Mutating a nanobody against a Marinobacterium carrier domain-containing protein

The target is a carrier domain-containing protein from Marinobacterium.

Target sequence: MNETAKNSEQILAILKRELGNIAPEADLDALEPSLDVREELDIDSFDFVRYIAAVCETLETDVPEQDYIEFSTLERAQRYLLR

Starting nanobody: EVQLQASGGGLVQAGGSLRLSCAASGRTSSIIASAWFRQAPGKEREFVTAILSSGTIGSYTDSVKGRFTISRDNAKNTVYLEMNSLKPEDTAVYYCATASSYYDSSLGRYVLNDYWGQGTQVTVSS

Modelled complex:
Amino acid sequence: MNETAKNSEQILAILKRELGNIAPEADLDALEPSLDVREELDIDSFDFVRYIAAVCETLETDVPEQDYIEFSTLERAQRYLLR
Amino acid sequence: EVQLQASGGGLVQAGGSLRLSCAASGRTSSIIASAWFRQAPGKEREFVTAILSSGTIGSYTDSVKGRFTISRDNAKNTVYLEMNSLKPEDTAVYYCATASSYYDSSLGRYVLNDYWGQGTQVTVSS
Repeated sequence: MNETAKNSEQILAILKRELGNIAPEADLDALEPSLDVREELDIDSFDFVRYIAAVCETLETDVPEQDYIEFSTLERAQRYLLR
Repeated sequence: EVQLQASGGGLVQAGGSLRLSCAASGRTSSIIASAWFRQAPGKEREFVTAILSSGTIGSYTDSVKGRFTISRDNAKNTVYLEMNSLKPEDTAVYYCATASSYYDSSLGRYVLNDYWGQGTQVTVSS
């Protein structure tokens, strides 16, 4: 339980860091976890793919292309990566 | 590796149209996104638009919205840029690029590589 909550918090921090590298002008602490990051941050599709790739590299994990939609919100991405 | 061939540029009058093509060869199944960039004389290269290979979400820089359309033909491994209502300020060398994902067995994870094509010149006369 503490391990899961700790991992969840760490994953969110990584998601925000990598998203911030793509959208450096964004206020990521103000970003609602349920909102679409592409729309809210006005990032393009190429940046979105780079964001996912950077997260995968940091976490040493594999996300197949068909699951990239799970990264549309911070909430979904966090839930996907905890699975 | 992925090789990209951009084509379809040329000289066109203001208000005219052009269709650029970016044909991919090599490890094309590794491509997860494709993009167009452009570089005008004396300016830095700028993003124009991009498209995902599996879940299409078009994104356009503001100056081309409503005038340019990106599309993809997966059977031909080709991405297109339909440019309408061209303006002299659209004059640039247009580059296509891909993001490709590969499994690196020595690292035990997927890694991302970018590939760039040779540019194609678009010149819009006033």

Every structure and binding effect here is a computer prediction, not a measurement.

Mutant 1. Problem: What does I32K/A35Y, in the nanobody's CDR1 loop, do to the starting design? Solution: It is predicted to bind more weakly. Originally, binder I32 touches target V49, E65 and Y68, and binder A35 meets target F46. The mutant cannot be placed reliably. Added charge or crowding could be responsible.

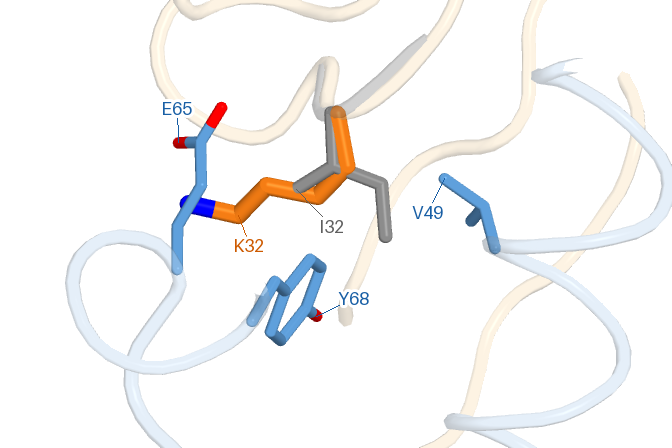
I32K overlaid on the earlier pose, with the old side chain gray, the new one orange and target V49, E65 and Y68 blue. The close-ups each come from a single predicted structure, whose polar contacts are dashed; the description keeps to bonds found in a majority of the models.

Mutant 2. Problem: How does D114Y, in CDR3, compare with the start? Solution: It ranks worse. Binder D114 rests against target F46 and forms a salt bridge with target R50. No dependable pose emerges with tyrosine, plausibly because a neutral ring cannot replace that charge pairing.

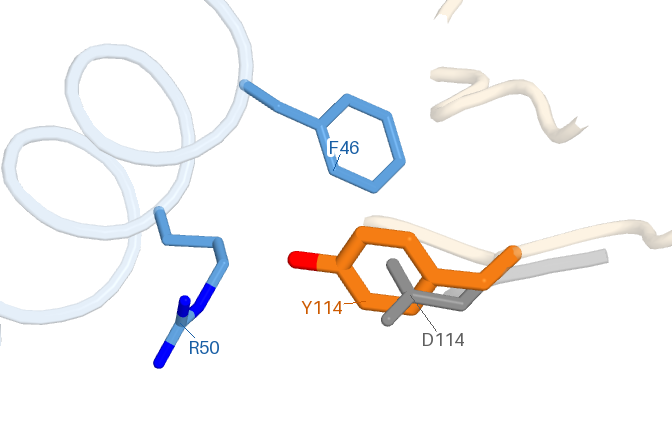
D114Y beside target F46 and R50.

Mutant 3. Problem: What follows from I51Q/L112E, in CDR2 and CDR3? Solution: The predicted effect is negative. Binder I51 has no stable target contact, while binder L112 lies against target V49, R50 and A53. Glutamate may suit this partly nonpolar patch poorly, but the mutant's pose is uncertain and either mutation could matter.

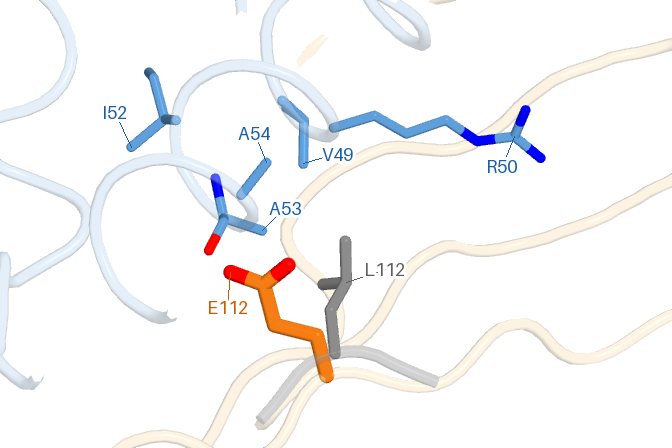
L112E overlaid on the earlier pose, near target V49, R50 and A53.

Mutant 4. Problem: How does A33D/S53G, in CDR1 and CDR2, fare? Solution: It is inferior by the score. Binder A33 touches target F46, and binder S53 hydrogen-bonds to target E65. Placing a charge by the ring and removing a hydroxyl could both hurt, though there is no trustworthy pose to check.

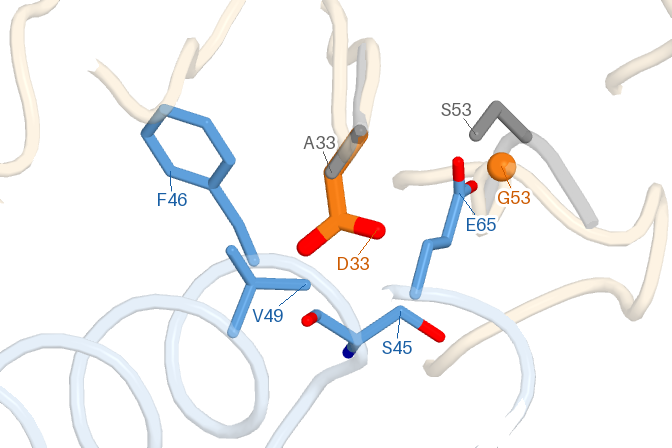
A33D/S53G overlaid on the earlier pose, near target S45, F46, V49 and E65.

Mutant 5. Problem: What about A35I/S54L, in the same loops? Solution: This mutant is predicted to bind worse, so the start remains the best design so far. Binder A35 contacts target F46, and binder S54 touches target E65 and makes a backbone hydrogen bond with it. Larger side chains may not fit, but the new contacts are unresolved.

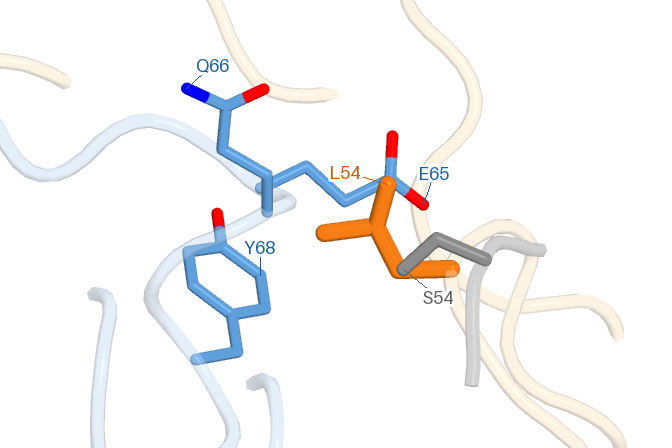
S54L overlaid on the earlier pose, near target E65, Q66 and Y68.

Mutant 6. Problem: What does S34T do in CDR1? Solution: It ranks far better and becomes the best design so far. Neither side chain holds a steady target contact, so the effect may be indirect, through loop shape. Binder F47 gains contact with target F46, while target E65 gains packing from binder L52 and a hydrogen bond from binder T56. Binder I32, S53 and R109 lose their links to target Y68, E65 and E57, respectively.

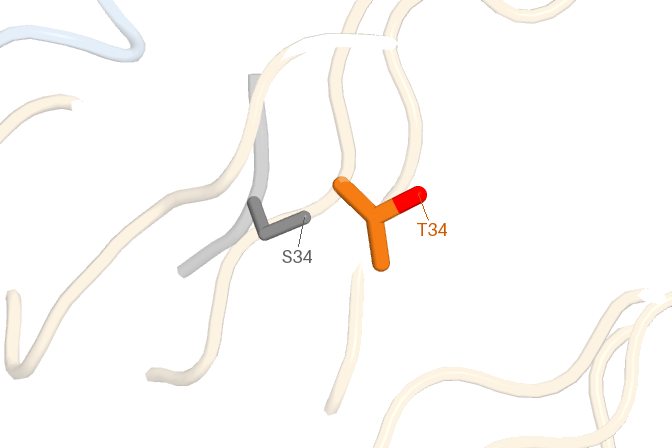
S34T, with no target residue near enough to draw.

Mutant 7. Problem: With S34T carried forward, how does S54N/S59A in CDR2 fare? Solution: It is predicted to bind much more weakly. Binder S54 and S59 hydrogen-bond to target E65 and S45, respectively. Asparagine changes the reach and alanine lacks a hydroxyl, which may disrupt those bonds. The mutant has no reliable pose.

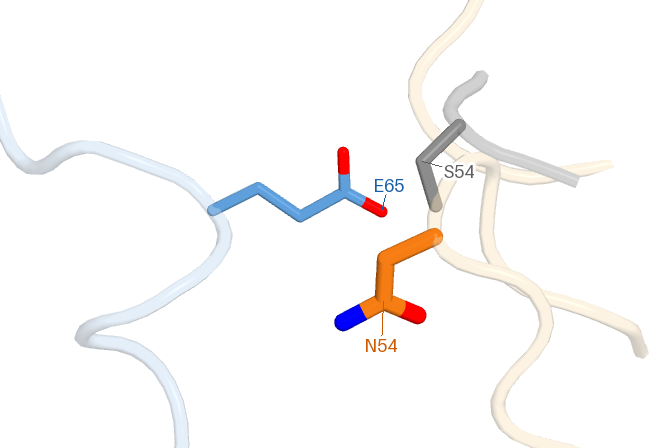
S54N beside target E65.

Mutant 8. Problem: What is the effect of A33M/A35Y in CDR1? Solution: The predicted effect is strongly negative. Both binder alanines sit against target F46, and binder A33 also meets target V49. The mutant cannot be positioned with confidence, perhaps because the added bulk fills the space the target ring needs.

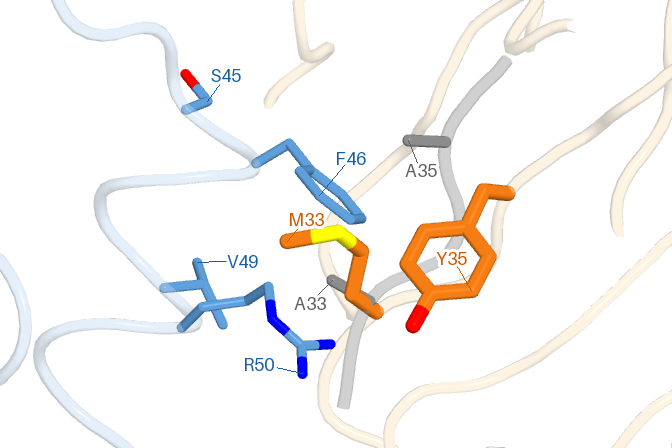
A33M/A35Y near target S45, F46, V49 and R50.

Mutant 9. Problem: How does I32F/L112Y, in CDR1 and CDR3, compare? Solution: It ranks worse. Binder F32 keeps target V49 and adds target A53, while binder Y112 keeps target A53 but trades target A54 for E57. Binder A33 loses target V49. The rings may shift the fit, although these contacts do not clearly explain the decline.

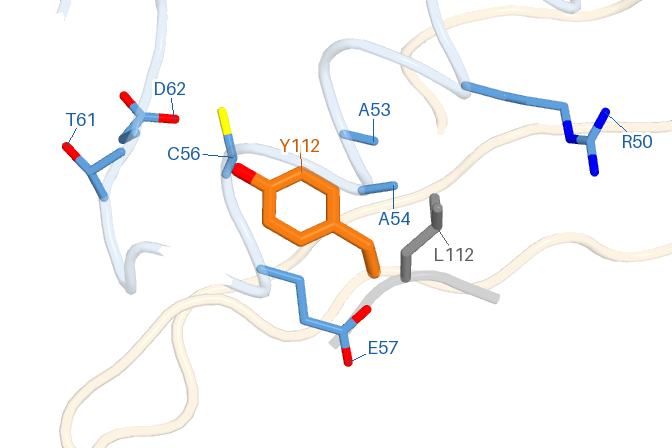
L112Y near target R50, A53, A54 and E57.

Mutant 10. Problem: What comes of T34N/G58L, in CDR1 and CDR2? Solution: It is predicted to bind more tightly, and both mutations are kept. Binder G58 only grazes target S45, whereas leucine packs against target S45 and V49, plausibly filling a gap. Binder N34 now brushes target F46, which also gains binder A50. Binder A33 loses target V49, and binder S59 loses its backbone hydrogen bond with target S45. Neither mutation can be credited alone.

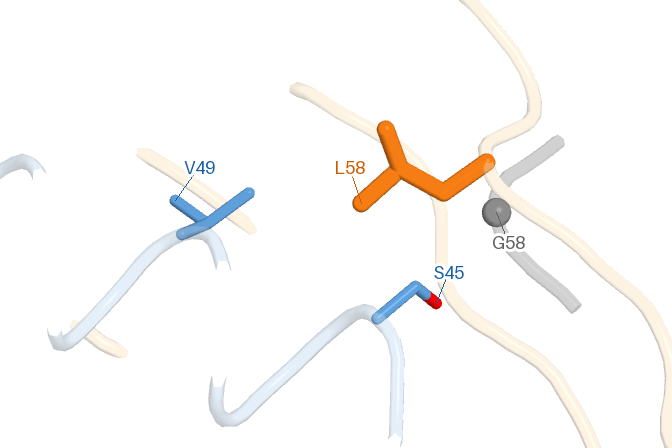
G58L beside target S45 and V49.

Mutant 11. Problem: How does A50W/A99M, in CDR2 and CDR3, affect this new design? Solution: The result is far inferior by the score. Both binder alanines contact target F46, and binder A99 also meets target R50. Tryptophan may crowd the target ring, but the pose is uncertain and the two effects cannot be separated.

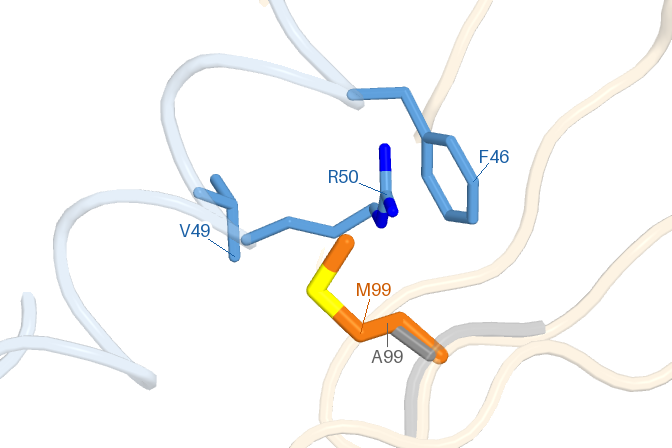
A99M overlaid on the earlier pose, near target F46, V49 and R50.

Mutant 12. Problem: What about A99L/Y110F, both in CDR3? Solution: It is predicted to bind better and becomes the best design so far. Binder L99 retains target F46 and R50 and also reaches target V49. Binder position 110 only skims target E57 with either ring. Binder D114 loses packing against target R50 but keeps the salt bridge. Leucine's extra nonpolar contact is a plausible cause, though it is not tested alone.

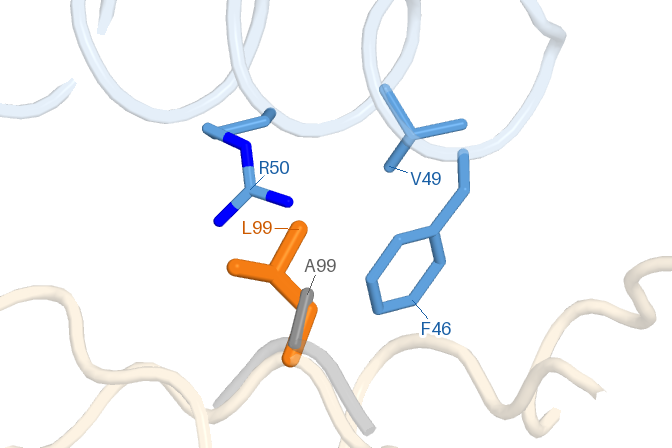
A99L beside target F46, V49 and R50.

Mutant 13. Problem: What does L52V do in CDR2? Solution: It ranks far worse. Binder L52 spans target V49, E65 and Y68, while valine keeps only target E65. Binder I32 settles against target V49, apparently without compensating. Both side chains are nonpolar, so leucine's reach seems to be what counts.

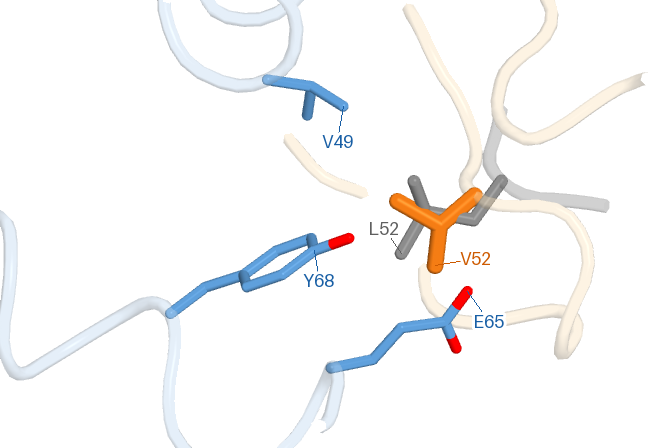
L52V beside target V49, E65 and Y68.

Mutant 14. Problem: How does I32R/D114R, in CDR1 and CDR3, fare? Solution: It is predicted to bind much worse. Binder position 32 loses its faint contact with target V49 and A53. Binder R114 lies against target F46 and R50 and forms a salt bridge with target D47, but the former pairing with target R50 gives way to like charges, which probably repel. Binder F47 and L112 lose target F46 and A54, respectively, although binder F110 gains a backbone hydrogen bond with target E57.

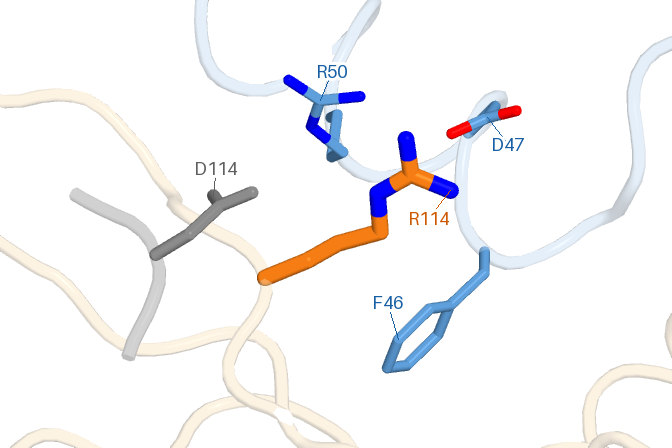
D114R beside target F46, D47 and R50.

Mutant 15. Problem: What follows from S59R/D114Y, in CDR2 and CDR3? Solution: The predicted effect is large and negative. The mutations remove the binder hydroxyl that bonds to target S45 and the acid that pairs with target R50. No convincing pose results. D114Y alone ranks worse in mutant 2, so it likely contributes here.

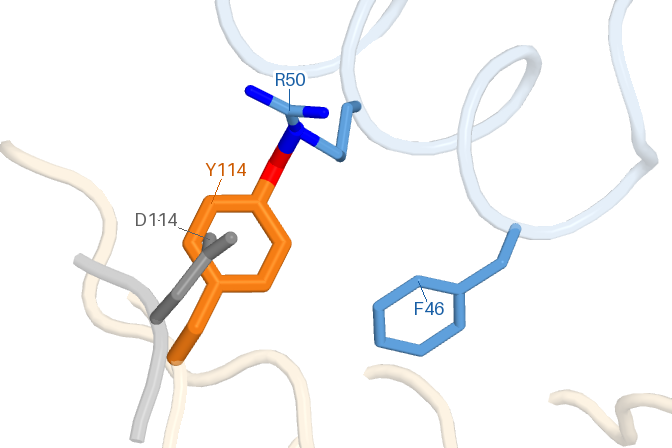
D114Y near target F46 and R50.

Mutant 16. Problem: What does I32V/A33E do in CDR1? Solution: It ranks much worse. Binder position 32 stays marginal, grazing target V49 and E65 instead of V49 and A53. Binder E33 keeps target F46 and adds packing and a hydrogen bond with target S45, and binder S53 and S54 gain hydrogen bonds with target E65. However, binder F47 leaves target D44 and F46 for S45, and binder L52 loses target V49. Lost packing and a charge beside the target ring may outweigh the new bonds.

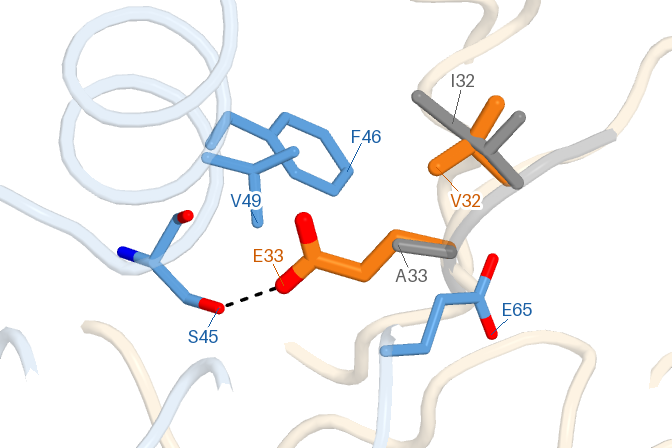
I32V/A33E with the old binder overlaid on the new pose, near target S45, F46, V49 and E65.

The best design overall is mutant 12, which carries S34N/G58L/A99L/Y110F relative to the start. It ranks far better than the start, and its interface is predicted with moderate confidence.

Final nanobody: EVQLQASGGGLVQAGGSLRLSCAASGRTSSIIANAWFRQAPGKEREFVTAILSSGTILSYTDSVKGRFTISRDNAKNTVYLEMNSLKPEDTAVYYCATLSSYYDSSLGRFVLNDYWGQGTQVTVSS

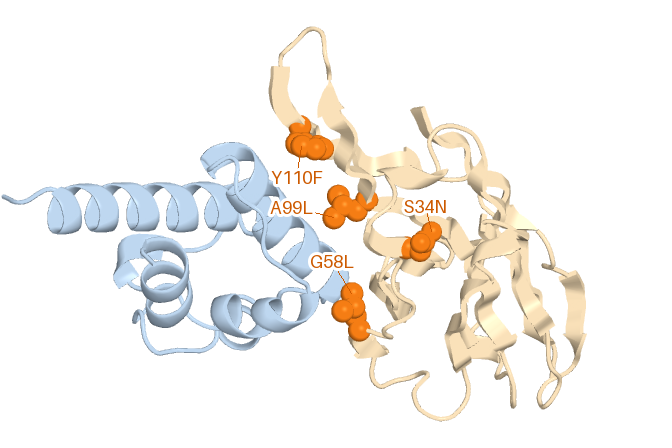
The final complex, with the target pale blue, the binder pale orange and side chains that differ from the start as orange spheres.

The predictions favor a nonpolar pocket around target F46, lined by binder A33, A35, A50 and A97 together with binder F37, F47 and L99. They favor leucines at binder positions 52, 58 and 99 around target V49, with the clearest evidence at 52, and binder L112 against target A53 and A54. Among polar contacts, they favor small hydroxyl side chains, with binder S54 and T56 bonding to target E65 and binder S59 to target S45, and an acid at binder position 114 facing target R50. Binder position 34 matters despite little direct contact: threonine is favored over serine, while asparagine is tested only alongside G58L.

The predictions disfavor shortening binder L52 or replacing binder D114 with a neutral ring or a positive charge. Less directly, since the evidence comes from paired mutations, they also argue against bulk at binder positions 33, 35 and 50 and charge at binder positions 32, 33 and 112.